Recognition of 7,8-dihydroneopterin aldolase by a helical minibinder

An isoleucine projects from a helix of bacterial 7,8-dihydroneopterin aldolase, a hydrocarbon side chain with glutamates and an arginine for neighbours. Together with a nearby proline-rich loop, it forms the site addressed here by a 92-residue minibinder. All structures are computer models, and the effects on binding are predicted from them rather than measured.

Target sequence: MDAIVIEGIEFYGFHGATPEEQRIGHRYLVDVELCLSLEAAGESDDLADTVDYGVVASRIVQIGTVQQCRLLEALAERMAAALLAELPVERVRLRIRKPCPPMPVIAAAAGVEIQRTRAPDTAGPPGLVV

Starting binder: SEEDEYEERIEEHAEEYLEMLERVEKIEDEEEREAAYKYTLKHIRMFLQYVAKRYGVEKFDVSEEELDKEKAKELLKEVIEFARERRERRRR

This is the structural model for those sequences.
Amino acid sequence: MDAIVIEGIEFYGFHGATPEEQRIGHRYLVDVELCLSLEAAGESDDLADTVDYGVVASRIVQIGTVQQCRLLEALAERMAAALLAELPVERVRLRIRKPCPPMPVIAAAAGVEIQRTRAPDTAGPPGLVV
Amino acid sequence: SEEDEYEERIEEHAEEYLEMLERVEKIEDEEEREAAYKYTLKHIRMFLQYVAKRYGVEKFDVSEEELDKEKAKELLKEVIEFARERRERRRR
Repeated sequence: MDAIVIEGIEFYGFHGATPEEQRIGHRYLVDVELCLSLEAAGESDDLADTVDYGVVASRIVQIGTVQQCRLLEALAERMAAALLAELPVERVRLRIRKPCPPMPVIAAAAGVEIQRTRAPDTAGPPGLVV
Repeated sequence: SEEDEYEERIEEHAEEYLEMLERVEKIEDEEEREAAYKYTLKHIRMFLQYVAKRYGVEKFDVSEEELDKEKAKELLKEVIEFARERRERRRR
């Protein structure tokens, strides 16, 4: 499936499991892949037929800087849910990383990666209105 | 090289810790600032001990009692110079 890709969206955020980590803050990097057909946009060369990745990046930064989560899993869920709700995309792959994480070893980064698919729009068979 | 990349990563960690100390200094509430210093110094000590063990450099193997914010800044700057010197020697 075709996708729009944005790598290395950076923001400064105040997420973490401890009060100290939340108060100090950290740099975060987000990679996102938005799965949708790109055939129409490729044919038309019209911005109206695609998803504006500048808007996507701004939305990710807004969520990452305005909200505060204990877990990166929760932050990733909120970002993916927002993108699926607001954009005509079928699937979102999203990776959040902390470069130079505070760990007892040397690591370039630590983080999470999730994939979420748009739920089918269905009324459900047992829903009889009385 | 792999050694160059690893030492670049060590340098990046040391620089990040220096930036963390700067952010902690700007915390206005005294109680929050002291807690943040303890948190940051703990992680700096673990990092320094890791570097000390990895390279056999005793001066980075500091005790909790020896490490305050001024000593931490000094040692982090020394780690940065140590990593740069090792890469410079390999480039020749």

At the outset, binder M20, V24, A36 and Y39 surround that isoleucine, target I24, while binder E32 forms a salt bridge with target R23. Binder R9, H13, E16, H43, M46, F47 and Y50 line the target loop from C100 to A108. Each step applies swaps to the running best, initially this starting binder.

Step 1 makes E12Y+M46I. Binder E12, in the first helix, grazes target C100, and M46, in the second, rests on target P104. Predicted binding is weaker. The tyrosine reaches target P99 and the isoleucine keeps P104, but among several shifts nearby, binder H13 leaves target I106. The rearrangement may cost more than the new contacts return.

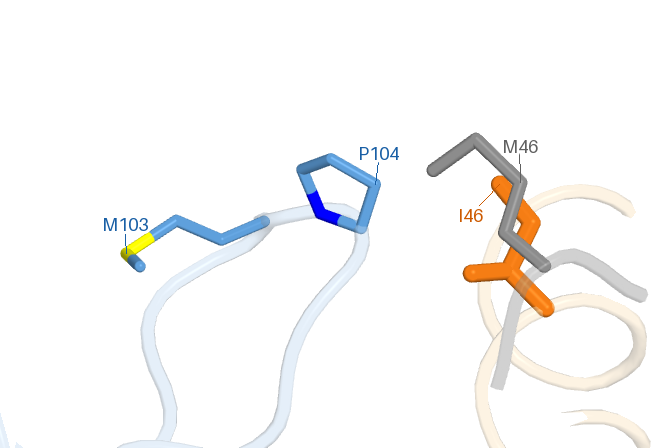
M46I beside target M103 and P104, with the old side chain gray, the new one orange and target residues blue. Only one of the repeated predictions is pictured each time, with dashes for its possible hydrogen bonds; the text counts only contacts that most of the models share.

Step 2 tries D4S+A36L. Binder D4 has no lasting contact with the target, while A36, in the second helix, lies against target I24. The result is a predicted loss. Leucine extends to target E20 and R23 as well as I24, and binder A35 loses E20. A larger side chain here may hold the helices apart even as it touches more.

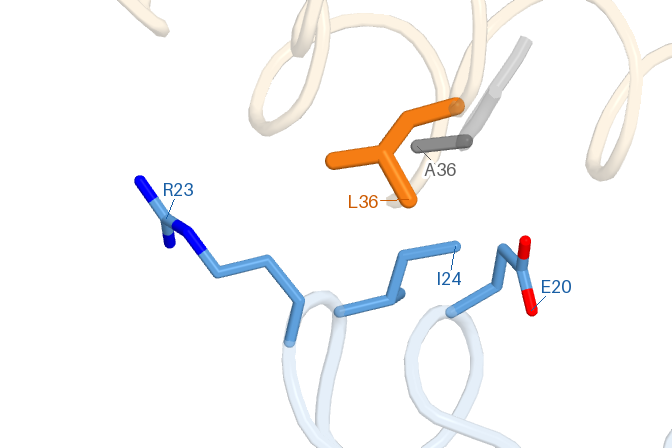
Binder swap A36L with target E20, R23 and I24.

Step 3 introduces I27F+H43F. Binder I27, in the loop between the first two helices, leans on target R23, and H43, in the second helix, on target P102. Predicted affinity is higher, and this becomes the running best. F27 now spans target R23 and I24, F43 covers P102 and M103, and binder H13 picks up target P101. Both rings plausibly bury more nonpolar surface, though their contributions cannot be separated.

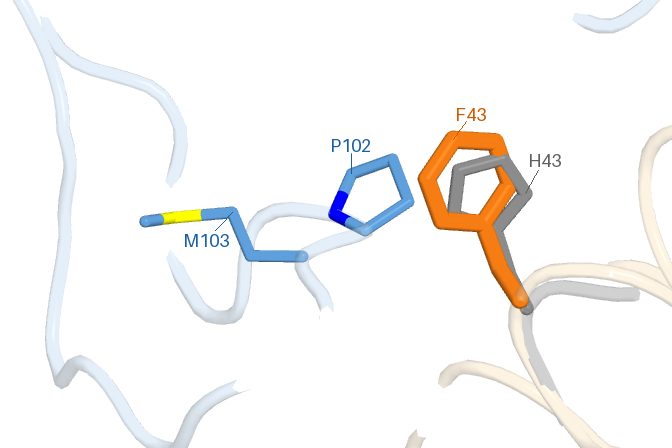
H43F next to target P102 and M103.

Step 4 makes Y39F+F47I in the second helix, where Y39 lies across target E20, E21 and I24 and F47 meets target I106. The pair is predicted to be harmless but brings no advantage, so it is not kept. Both replacements hold the same partners, although binder H13 loses target P101 and binder Y17 loses target P102. Neither the hydroxyl at 39 nor the ring at 47 appears essential.

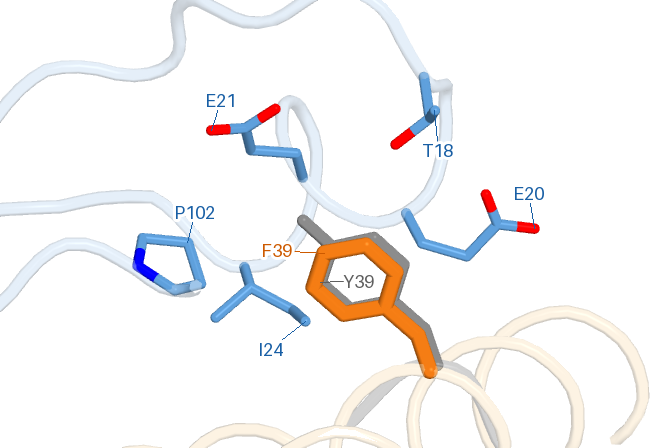
Y39F among target T18, E20, E21, I24 and P102.

Step 5 tests M20Y+Y39R. Binder M20, in the first helix, shares target I24 with Y39, which also touches E20 and E21. Predicted binding is much weaker, and the binder cannot be placed reliably. Arginine might seem suited to the target's glutamates, but it may replace the ring's broad face poorly, or tyrosine may crowd position 20.

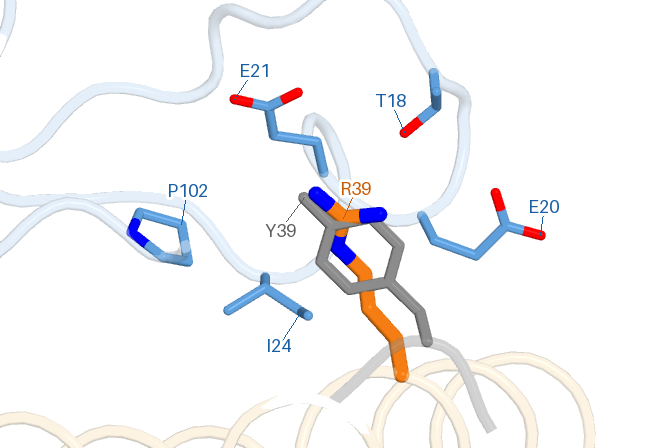
Y39R, shown with target T18, E20, E21, I24 and P102.

Step 6 combines F27I+A36L, changing the ring over target R23 and I24 and the alanine beside I24. This is predicted to destabilize the complex. The restored isoleucine reaches only R23, while leucine again touches E20, R23 and I24. Bulk at 36 apparently does not substitute for the ring at 27.

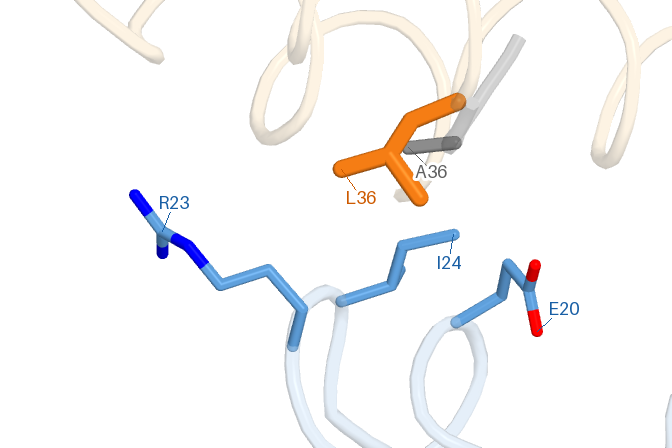
A36L facing target E20, R23 and I24.

Step 7 puts tyrosine at the same positions, F27Y+A36Y, where both existing side chains contact target I24. A large predicted loss follows, with no trustworthy model of the complex. A ring may not fit in the space of an alanine, and the added hydroxyl at 27 could carry its own cost.

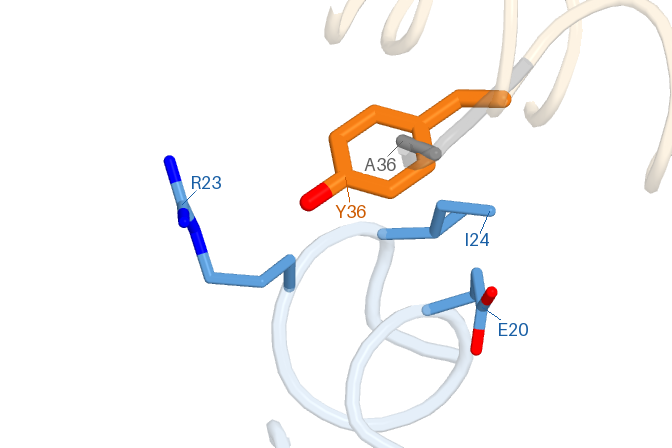
A36Y alongside target E20, R23 and I24.

Step 8 applies F27D+F43L to the rings that cover target R23 and I24 and target P102 and M103, respectively. Predicted affinity is far lower. Aspartate forms a salt bridge with R23 but misses I24, and leucine retains only P102. Binder H13 also loses its hydrogen bond to the backbone of target A107. A new charge pair, which must compete with water, seems poor compensation for the lost packing.

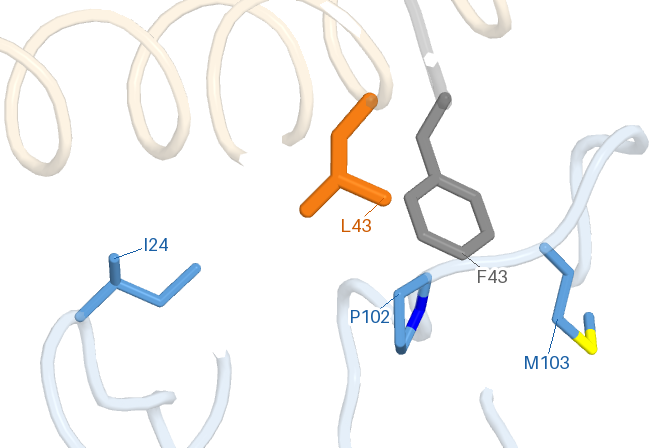
F43L with target I24, P102 and M103.

Step 9 turns to the first helix with R9Q+Y17E. Binder R9 lies along target I106 and A108, and Y17 touches target P102. The swaps are predicted to be harmful. Glutamine keeps only A108, glutamate finds no steady partner, and binder H13 loses target P101, I106 and the hydrogen bond to A107. The larger original side chains probably help seat this helix on the loop.

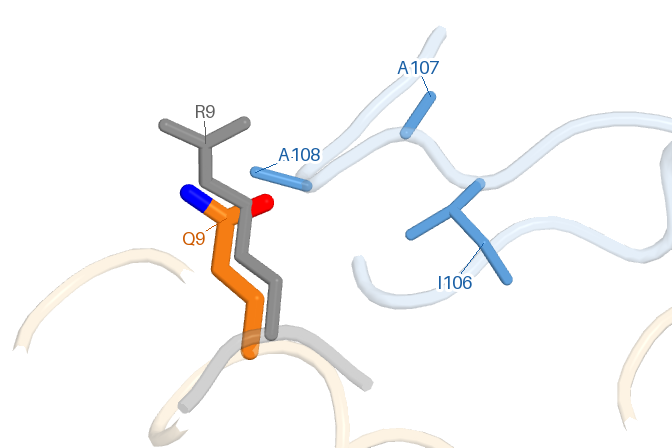
R9Q near target I106, A107 and A108.

Step 10 makes F27T+E32K. Binder F27 covers target R23 and I24, and E32, in the second helix, pairs with that arginine. Predicted binding is far weaker, and no dependable arrangement emerges. Lysine would put like charges together and threonine would cover less surface, so either could contribute.

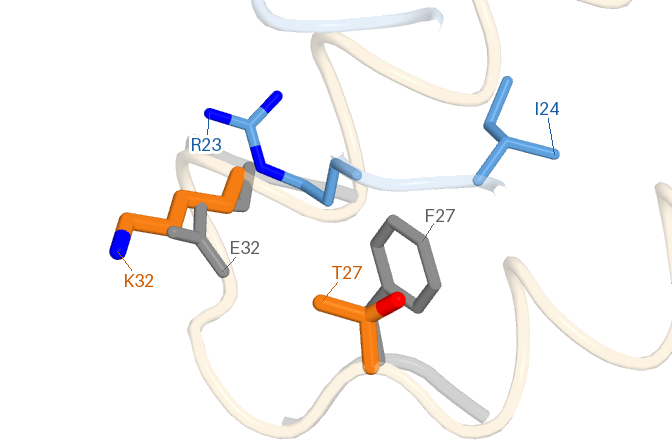
F27T+E32K opposite target R23 and I24.

Step 11 tries E32L+A36L, replacing the charged partner of target R23 and the alanine against target I24. Predicted affinity is lower. L32 touches the arginine but cannot form a salt bridge, and L36 spreads over target E20, R23 and I24 while binder F27 loses I24. The missing charge and crowding of the ring are both plausible causes.

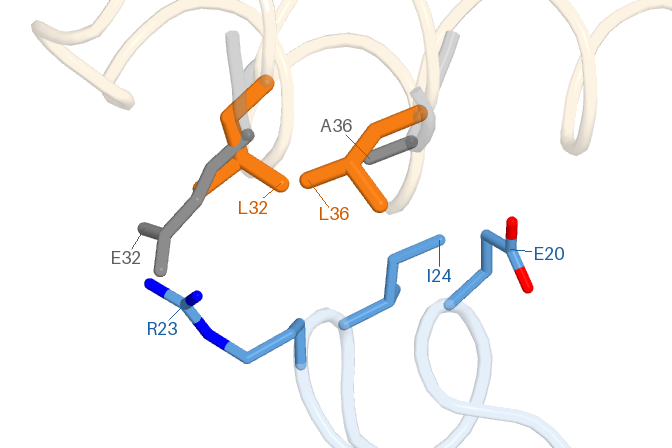
E32L+A36L with target E20, R23 and I24.

Step 12 introduces V24L+F27Y. Binder V24, in the first helix, meets target I24, as does F27, which also lies on target R23. The pair is predicted to be very harmful, and the binder's position becomes uncertain. Both swaps are chemically modest, but both add volume, which suggests little spare room around target I24.

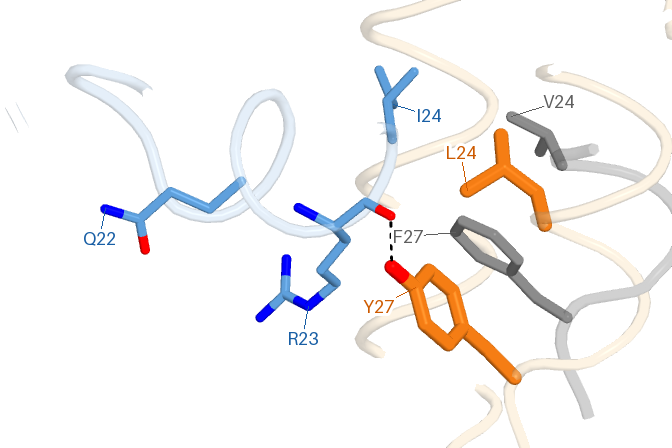
V24L+F27Y beside target Q22, R23 and I24.

Step 13 makes E12I+M20T. Binder E12 only brushes target C100, whereas M20 sits against target I24. Predicted binding is essentially unchanged, and the running best stands. Isoleucine stays at the margin of C100, threonine scarcely reaches I24, and binder V24 slips off it too. The contacts do not explain why this thinner packing is tolerated.

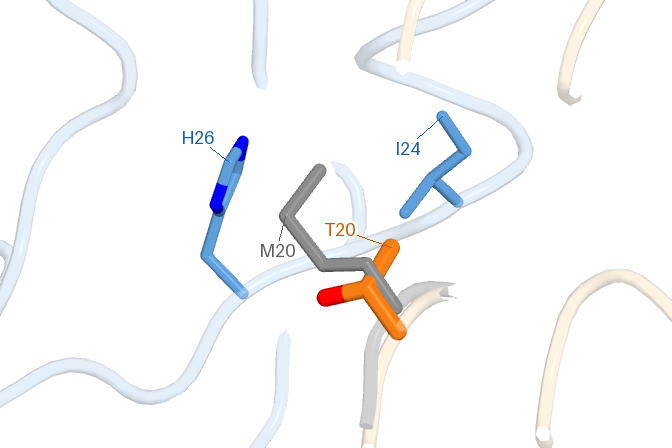
M20T near target I24 and H26.

Step 14 tests A35Q+A36E in the second helix, where A35 skims target E20 and A36 contacts target I24. The swaps are predicted to destabilize the complex severely. Glutamine hydrogen-bonds to target R23 and glutamate forms a salt bridge with it, but binder E32 loses its own bridge, and binder F27 and Y39 both leave I24. The new polar contacts seem to come at the expense of the nonpolar cluster, and they place an acid against target E20.

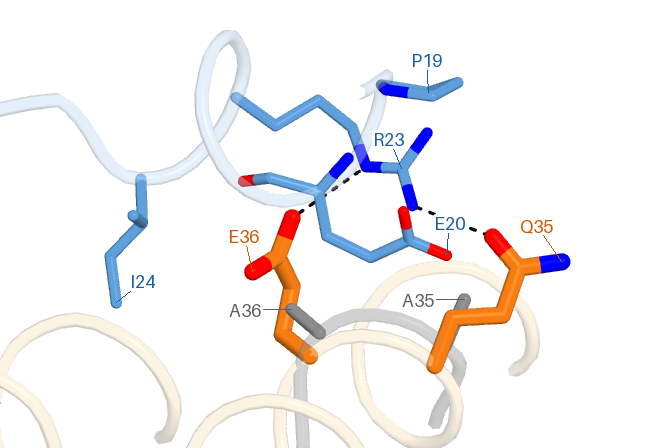
A35Q+A36E with target P19, E20, R23 and I24.

Step 15 brings in lysines, E16K+A36K. Binder E16, in the first helix, forms a salt bridge with target R27 and touches C100, while A36 adjoins target I24. The predicted loss is large, and the model is too uncertain to assign contacts. Each lysine could be repelled by a target arginine, R27 or R23, and the one at 36 adds bulk as well.

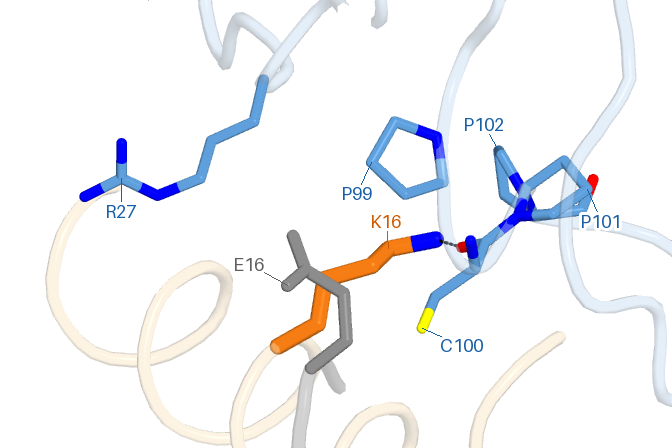
E16K beside target R27 and the loop from P99 to P102.

Step 16 exchanges rings for flexible chains with F27L+Y39M. Binder F27 rests on target R23 and I24, and Y39 on target E20, E21 and I24. Predicted affinity is much lower, with no well-defined placement of the binder. Because both replacements are hydrophobic, the shape or area of a ring probably matters at one or both positions.

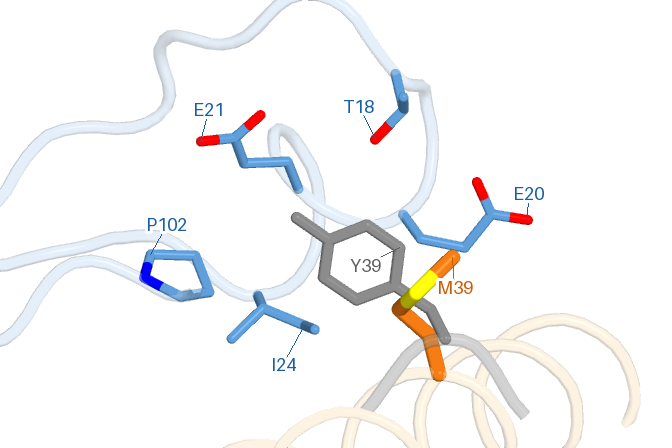
Y39M among target T18, E20, E21, I24 and P102.

Step 17 makes E16M+M46F. Binder E16 pairs with target R27 and contacts C100, and M46 lies on target P104. The result is a predicted gain, and both swaps enter the running best. M16 gives up the salt bridge and settles against target H26 and C100, while F46 keeps P104. Methionine may suit this patch better than a charge does, and aromatic rings often stack well on proline, so either swap could be responsible.

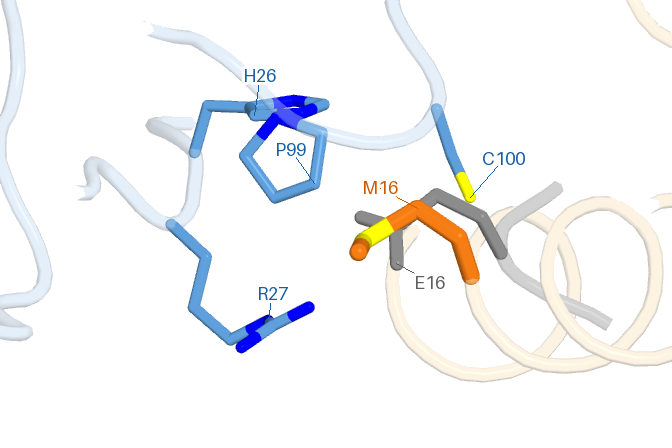
E16M with target H26, R27, P99 and C100.

Step 18 tries A35S+T40D in the second helix. Binder A35 makes only glancing contact with target E20, as T40 does with target I24. Predicted binding is weaker. Serine gains a hydrogen bond to E20, and aspartate stays at the edge of I24. A charge beside this nonpolar patch, near the target's glutamates, may cost more than the bond provides.

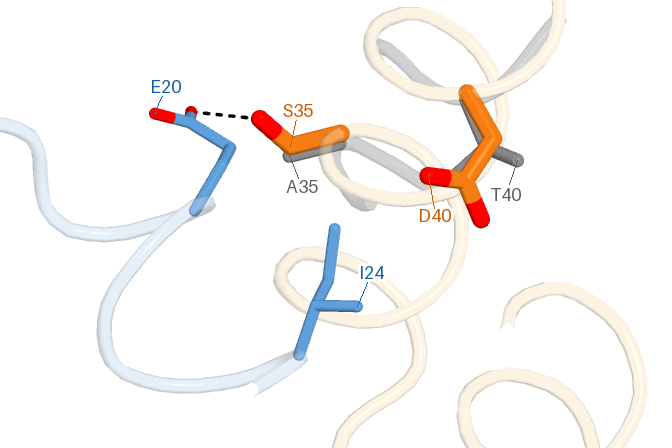
A35S+T40D next to target E20 and I24.

Step 19 introduces T40S+Y50S, also in the second helix. Binder T40 lightly touches target I24, and Y50 rests against target I106. The pair is predicted to stabilize the complex and becomes the running best. S40 remains marginal to I24 and S50 still contacts I106, so the contacts offer no clear explanation. Smaller side chains may simply let the helix settle more easily.

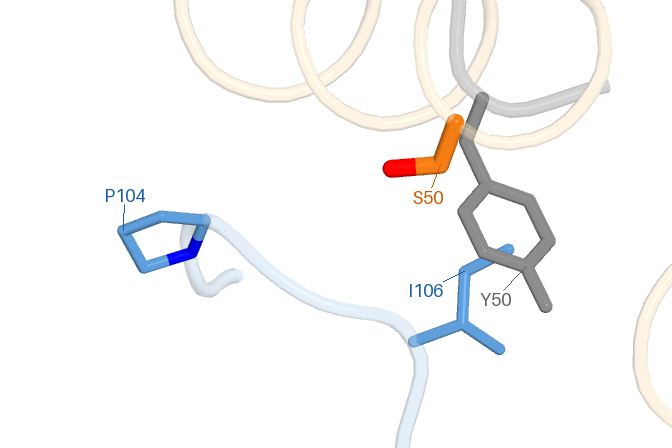
Y50S beside target P104 and I106.

The best design overall carries I27F+H43F, E16M+M46F and T40S+Y50S. Its predicted binding is much stronger than that of the starting binder, and its interface is modelled with confidence.

Final binder: SEEDEYEERIEEHAEMYLEMLERVEKFEDEEEREAAYKYSLKFIRFFLQSVAKRYGVEKFDVSEEELDKEKAKELLKEVIEFARERRERRRR

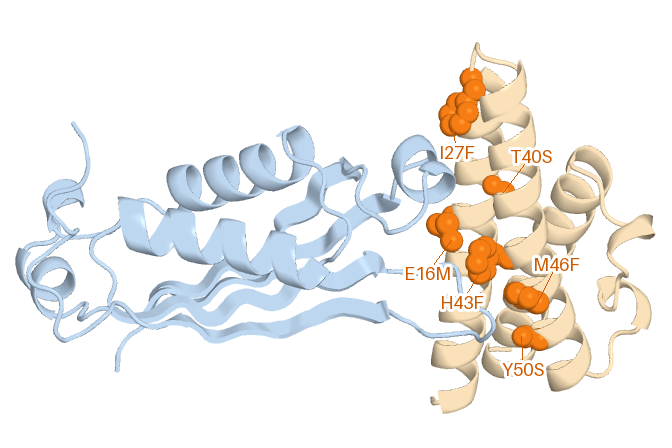
The final complex, with the target pale blue, the binder pale orange and side chains that differ from the start as orange spheres.

The predictions favor a close-fitting nonpolar enclosure for target I24. The binder supplies it with phenylalanine at 27, a tyrosine or phenylalanine ring at 39, valine at 24 and a small alanine at 36, with E32 at the rim to pair with target R23. Position 20 accepts either methionine or threonine.

Along the target loop, the favored design has binder F43 over P102 and M103, binder F46 on P104, and binder M16 between C100 and target H26. It retains binder R9 along target I106 and A108, binder Y17, and the hydrogen bond from binder H13 to the backbone of target A107. Position 47 accepts phenylalanine or isoleucine, and serines suffice at 40 and 50. Since the swaps come in pairs, these preferences for single positions remain inferences.

The predictions argue against enlarging position 36, removing the rings at 27 and 39, adding a hydroxyl to the ring at 27, or bringing new charges close to target I24. On this surface, an added salt bridge or hydrogen bond is not expected to repay the loss of well-fitted nonpolar packing.